The target is a thioesterase domain-containing protein from Actinomycetes. Its site comprises the N-terminal tail and the helix that follows, together with nearby strands, loops and part of another helix.

Target sequence: MTVTAEAIYALAPYVRTLGVRFDRIAPDRVVARLAHSAALSTTGGGLHGGAVMGLADATAAVCAALNGSPGVAPATADSTTHFLRPVTDSAIATAVPMRVSARQVVVTVEVRDASGELCAHVVQTVRLLPPGT

The binder is an antibody Fv with a heavy chain (HC) and a light chain (LC).

Starting sequences: VH: QVQLVQSGAEVKKPGSSVKVSCKASGYTSTYYLISWVRQAPGQGLEYLGYIVPRTDYINYNEKFKGRVTITADKSTSTAYMELSSLRSEDTAVYYCARDTIPLFSPENDYVWGQGTMVTVSS VL: DVVMTQSPLSLPVTLGQPASISCRSSQSLVSSNGDNVLNWFQQRPGQSPRRLIYKASDRDSGVPDRFSGSGSGTDFTLKISRVEAEDVGVYYCMQKLEAPFTFGQGTKLEIK

Modelled complex:
């Protein structure tokens, strides 16, 4: 079975609710995007920091899952976000595995705007849980 | 070795409802979806929607919105599809199918139930 | 909705000869991971459907190697290299890229 955005939405419906779309789904690199909208605005008019964190979390979780053994499920253990610039158009998250082990994946996520400027940097530790949890 | 066993054939009057069950037996991963597909006599396959039992996420085909309800009971490994306000054109064989979601499962299979004939006649 | 169009709708074939079935989608079926999200199903008379091919070209377990799938983007083909009597039935393509998942109209394969 092919890993598609629809499969991700089926397993984690919040990802669809937030409006995340996937441009690339591969073990070495996952790319996803989130368009700014009025519903996702912060007080300064840019994309809400929670939405940036939600995009980064979804992108990192998919990246981690693709690096795990079949039958294990990802669970976020830690996430650290540095907000560097506001996002005023589209947020583009690129997740890359930093460290892969049997029980966890450490993922880095760079969130850039449509011009390519780095807006947030995320390091996320994702545990790989045994089947049935 | 997963098998899907559906409830028996039903004859219904227009305006009533039908609820078809789909019970999984054999080894079953928790990461799968159950699709509902129908086939009118002599016609092709038509997709109704799916449910992911682990998350209770449901996707309905818009054509059937408001008339179809899909549910699942994980404790009995059974999915259900209910179609209301039945019309003669709803006469069809109704299938369930199990599709394994590969991200969290080593399995890659696609298993169909035997089908349930629903006849709507006055 | 993604529209799936099959041709031919009826395919009489002589035993031992090749058969070819076309499926065209109204939009690209290439997913974000580069795979073509297109299934082929066989439905023998009086039976439930059975998956033959997934990802446009990957044969399902237990499917004879005389069945092959090809194509990319919007145009896909199912081929049977040498038709056998047991191959009689209706063949459906299905896209699974976007919900609602949609089927082609079906191609009825018959022995002449």

Each chain is numbered sequentially, not by an antibody scheme, and residues without an HC or LC prefix belong to the target. All structures and outcomes described here are model predictions, not experimental measurements.

The first variant changes LC Ser32 to Leu in CDR-L1. The serine lies along target residues Phe22 through Ile25, hydrogen bonding to the backbone at both ends. Predicted binding is far stronger, and this becomes the running best. Leucine still touches Phe22 and Ile25, reaches Thr4 and Ala5, and trades the old hydrogen bonds for a backbone bond with Val3. A medium-sized aliphatic side chain probably suits this nonpolar patch and settles the loop against the tail.

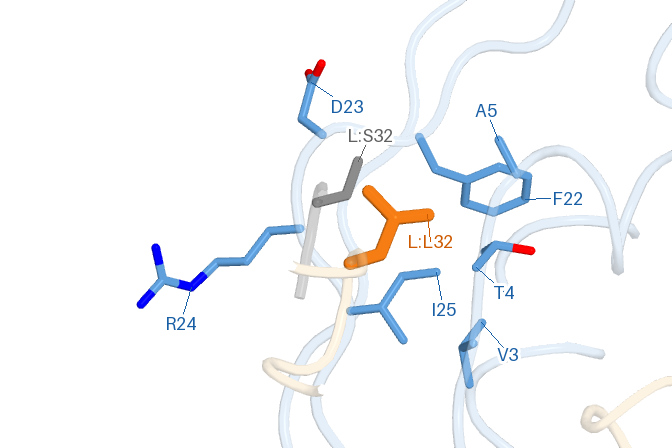
LC Ser32 to Leu, with the old side chain gray, the new one orange, and target residues including Val3, Phe22 and Ile25 blue. The close-ups each come from a single predicted structure, whose polar contacts are dashed; some don't hold up in repeat predictions, and the text doesn't count them.

In CDR-L2, LC Lys55, which only grazes Thr2, is mutated to Arg. The ranking is essentially unchanged, so lysine stays. Arginine merely brushes Met1 and Thr2, suggesting that neither cation contributes much here.

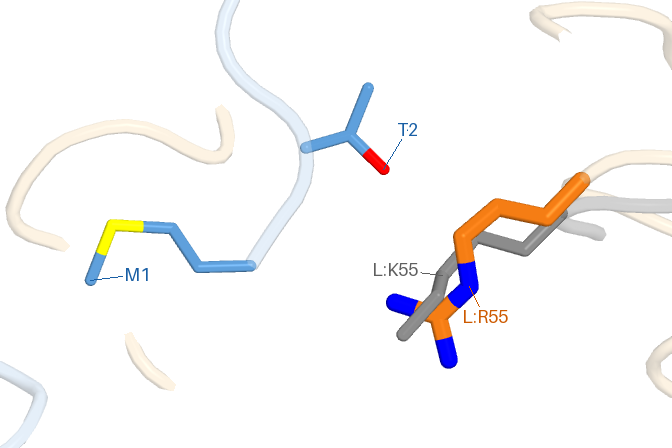
LC Lys55 to Arg beside target Met1 and Thr2.

LC Asn33 to Leu replaces a residue that rests against Thr2 and Val3 and hydrogen bonds to the backbone of Met1 and Val3. The variant ranks worse and is dropped. Leucine touches Val3 and Ile25, but its side chain cannot form hydrogen bonds, and neighbouring LC Leu32 also loses its bond to Val3. The asparagine amide appears to hold the tail against the loop.

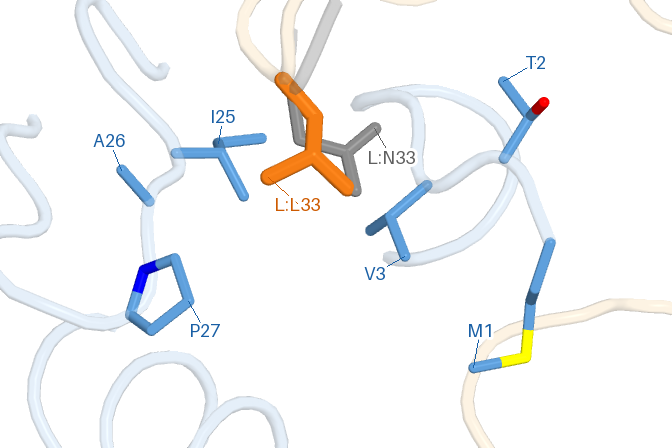
LC Asn33 to Leu with target Met1, Thr2, Val3 and Ile25.

In CDR-H3, HC Phe104 to Tyr adds a hydroxyl to a ring lying against Leu11, Ala65, Ala73 and Pro74. The mutation is predicted to strengthen binding and is carried forward. Tyrosine keeps the same partners, so its own contacts do not explain the gain. Elsewhere, HC Tyr57 now reaches Tyr9, HC Leu103 reaches Ala7, and HC Pro106 reaches Pro131.

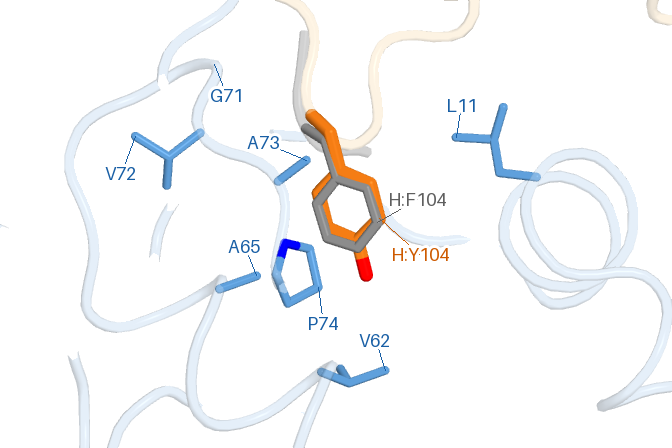
HC Phe104 to Tyr among target Leu11, Ala65, Ala73 and Pro74.

LC Val37 to Ala shortens a side chain in light contact with Thr2 and Thr4. This variant comes out behind in the prediction, and valine is retained. Alanine only grazes Thr2, while LC Leu97 loses Thr4 and HC Leu103 loses Ala7. Valine may support the surrounding interface despite making little contact itself.

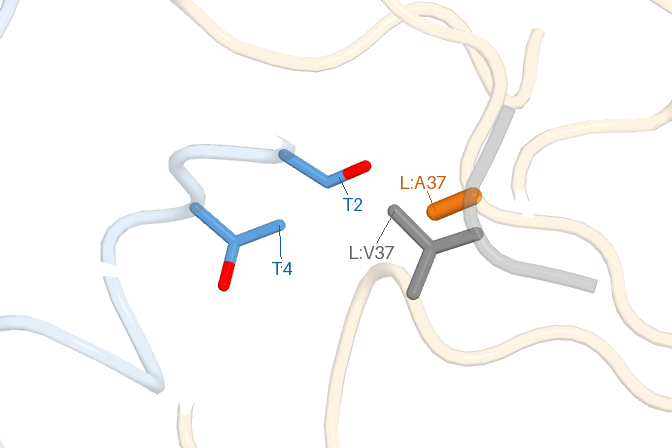
LC Val37 to Ala near target Thr2 and Thr4.

LC Ser31 to Met lengthens a residue that skims Thr2, Val3 and Thr4. The result is a far poorer predicted binder and is discarded. Methionine makes fuller contact with Thr2 and Thr4, but HC Asn59 loses its hydrogen bond to Glu6, HC Tyr31 loses Ala73, and HC Tyr57 loses Tyr9. Extra bulk on the light chain seems to shift the pose at the heavy chain's expense.

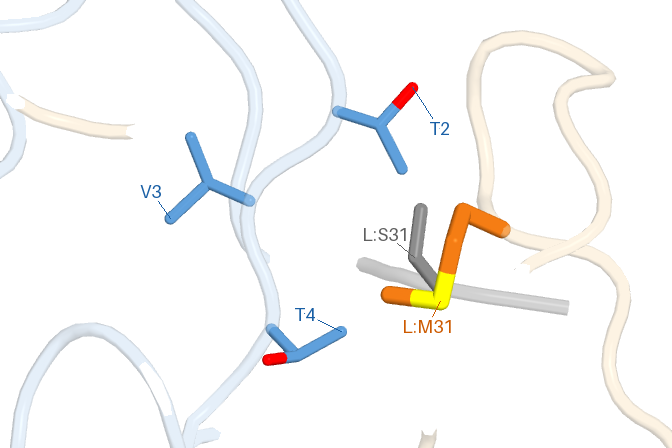
LC Ser31 to Met near target Thr2, Val3 and Thr4, with the old binder overlaid on the new pose.

The next variant combines HC Pro106 to Ala with HC Asp109 to Ile. The proline touches Gly71 and Pro131, whereas the aspartate has no consistent target contact. The pair comes out ahead in the prediction, and both join the running best. Alanine only brushes Pro70 and Gly71, isoleucine finds no lasting partner, and LC Asn33 gains contact with Ile25. A change in CDR-H3 shape or charge could be responsible, but neither mutation can be credited separately.

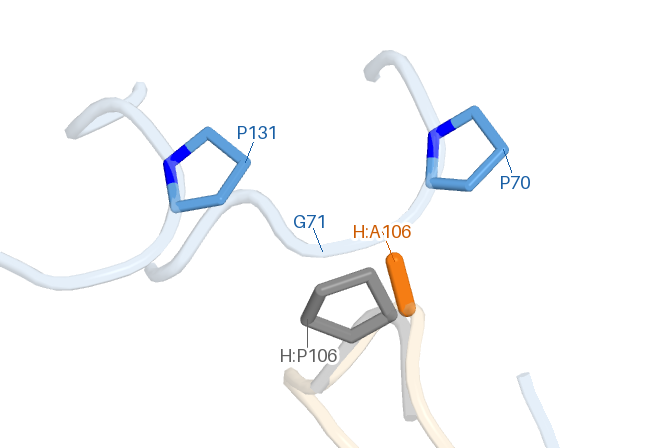
HC Pro106 to Ala with target Pro70, Gly71 and Pro131.

In CDR-L3, LC Phe101 to Gln removes a ring that rests against Glu6. Predicted binding is weaker, so phenylalanine stays. Glutamine makes no sustained contact, although HC Tyr57 gains a hydrogen bond to Glu6. The ring probably offers the glutamate a packing surface that a flexible polar side chain cannot replace.

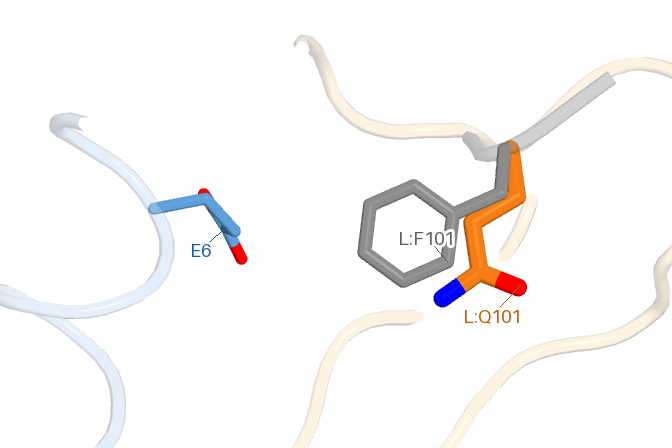
LC Phe101 to Gln beside target Glu6.

HC Leu103 to Ile moves the branch point of a side chain touching Met1, Val3, Ala7, Ile8 and Leu11. The variant ranks level with the running best and is not adopted. Isoleucine keeps Met1, Val3 and Ala7, while HC Pro102 gains a backbone hydrogen bond with Thr2, which may offset the lost packing.

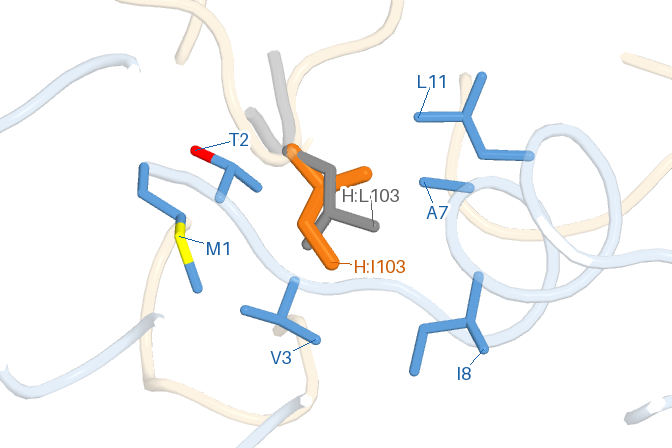
HC Leu103 to Ile among target Met1, Val3, Ala7, Ile8 and Leu11.

HC Tyr104 to Phe takes the hydroxyl back off the ring that contacts Leu11, Ala65, Ala73 and Pro74. Predicted binding is about the same, and tyrosine remains. Phenylalanine keeps those partners and adds Met1, and HC Pro102 again bonds with Thr2. Despite the earlier gain, the hydroxyl seems dispensable in this background.

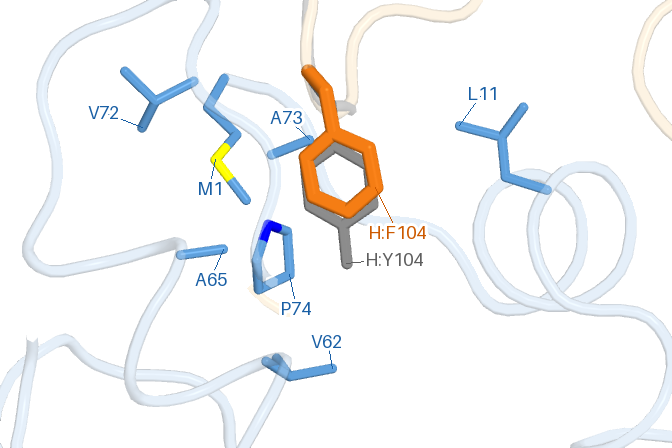
HC Tyr104 to Phe with target Met1, Leu11, Ala65, Ala73 and Pro74.

Another variant pairs HC Thr55 to Ala, in CDR-H2, with LC Lys55 to Phe. The threonine hydrogen bonds to the Ala10 backbone and touches Leu11 and Pro13, while the lysine just reaches Thr2. The combination ranks far worse and is set aside. No reliable bound arrangement emerges, so new contacts cannot be described. Losing the threonine hydroxyl is a plausible cause, but the phenylalanine may also be responsible.

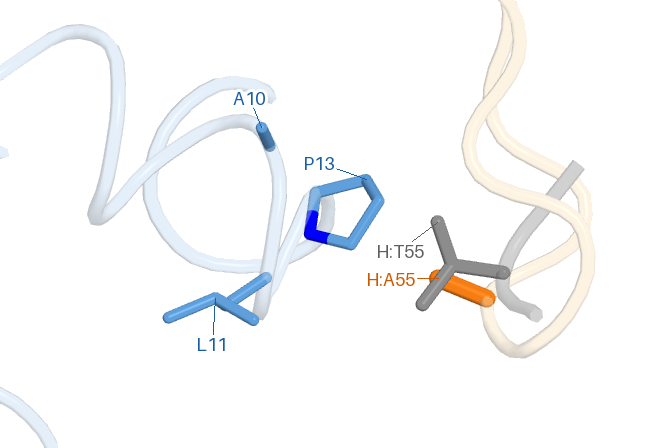
HC Thr55 to Ala with target Ala10, Leu11 and Pro13.

HC Pro102, which lies against Thr2, is next mutated to Ser. This is predicted to weaken binding, and proline is kept. Serine makes only glancing contact with Met1 and Thr2. The proline ring likely supplies both packing surface and a restrained backbone just before HC Leu103 and HC Tyr104.

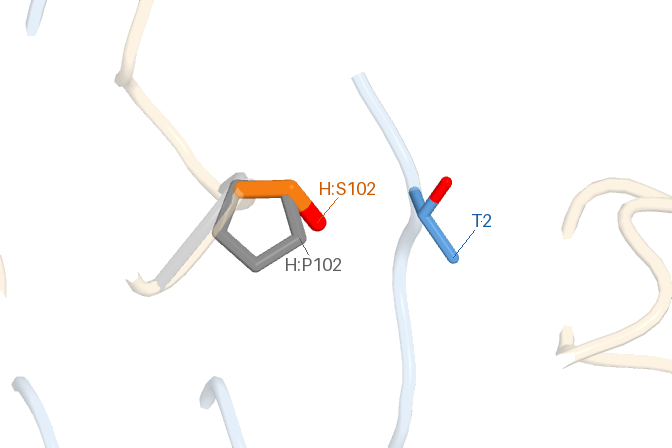
HC Pro102 to Ser beside target Thr2.

HC Tyr57 to Ile and HC Tyr104 to Ile are made together. The former tyrosine covers Tyr9, Ala10, Pro13 and Arg16, and the latter Leu11, Ala65, Ala73 and Pro74. The variant comes out far behind in the prediction, so both tyrosines stay. HC Ile57 touches Ala10, Leu11 and Pro13, while HC Ile104 touches Leu11 and Val72 and forms a backbone bond with Gly71. HC Thr55 also loses its bond to Ala10. Isoleucine probably cannot span these surfaces as a ring does, though the cost cannot be assigned to either position alone.

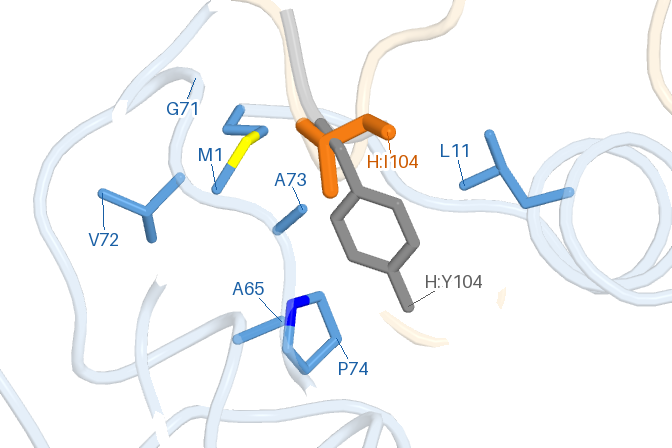
HC Tyr104 to Ile among target Leu11, Ala65, Gly71, Val72, Ala73 and Pro74.

HC Pro102 to Gly removes the ring that meets Thr2. This gives a poorer predicted binder, and the running best stands. Like serine, glycine only skims Met1 and Thr2, which supports a role for proline's rigidity or packing.

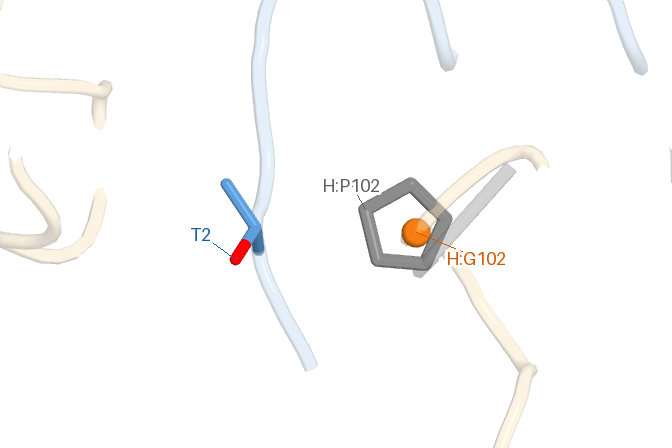
HC Pro102 to Gly beside target Thr2.

LC Leu32 to Trp enlarges a residue that touches Val3, Thr4, Phe22 and Ile25 and shares a backbone hydrogen bond with Val3. Predicted binding is far weaker, and leucine is retained. Tryptophan still bonds to the Val3 backbone and touches Val3, Ile25 and Ala26, but gives up Thr4 and Phe22. Meanwhile HC Leu103 loses Met1, Ala7 and Ile8. The indole is probably too large, disturbing the tail where both chains grip it.

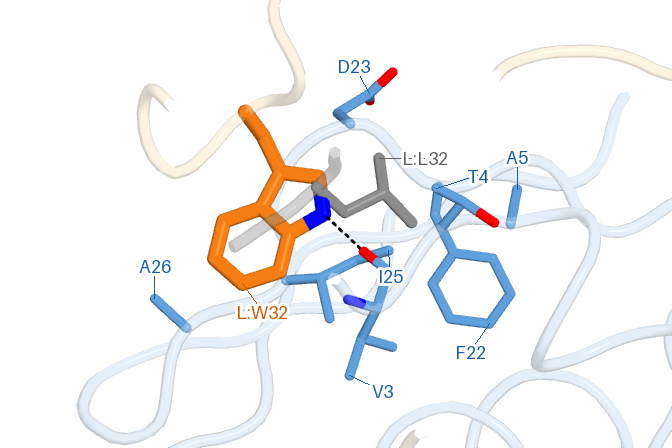
LC Leu32 to Trp with target Val3, Thr4, Phe22, Ile25 and Ala26.

The best design overall carries LC Ser32 to Leu, HC Phe104 to Tyr, HC Pro106 to Ala and HC Asp109 to Ile. It ranks far better than the start, and its interface is predicted with confidence.

Final sequences: VH: QVQLVQSGAEVKKPGSSVKVSCKASGYTSTYYLISWVRQAPGQGLEYLGYIVPRTDYINYNEKFKGRVTITADKSTSTAYMELSSLRSEDTAVYYCARDTIPLYSAENIYVWGQGTMVTVSS VL: DVVMTQSPLSLPVTLGQPASISCRSSQSLVSLNGDNVLNWFQQRPGQSPRRLIYKASDRDSGVPDRFSGSGSGTDFTLKISRVEAEDVGVYYCMQKLEAPFTFGQGTKLEIK

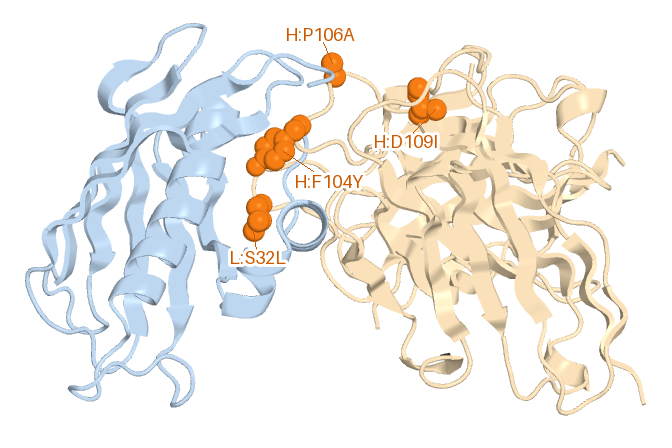
The whole final complex, with the target pale blue, the binder pale orange, and side chains that differ from the start as orange spheres.

Against this target, the predictions favor well-fitted nonpolar side chains combined with hydrogen bonds to exposed backbone. At the tail, that means leucine at LC 32, reaching Phe22 and Ile25, flanked by a small residue at LC 31 and asparagine at LC 33. In CDR-H3, they favor proline at HC 102, leucine or isoleucine at HC 103, and either tyrosine or phenylalanine at HC 104, against Leu11, Ala65, Ala73 and Pro74. HC Ala106 and HC Ile109 are favored as a pair.

Along the first helix, the favored design meets Glu6 with the LC Phe101 ring and hydrogen bonds from HC Tyr50 and HC Asn59, although these last two were never varied. It also keeps HC Thr55 and HC Tyr57 around Ala10 and Pro13, where the evidence comes only from paired mutations. The predictions argue against extra bulk at LC 31, an oversized ring at LC 32, trimming LC Val37, loosening the loop at HC 102, and exchanging a side chain that bonds to the target backbone for a purely nonpolar one.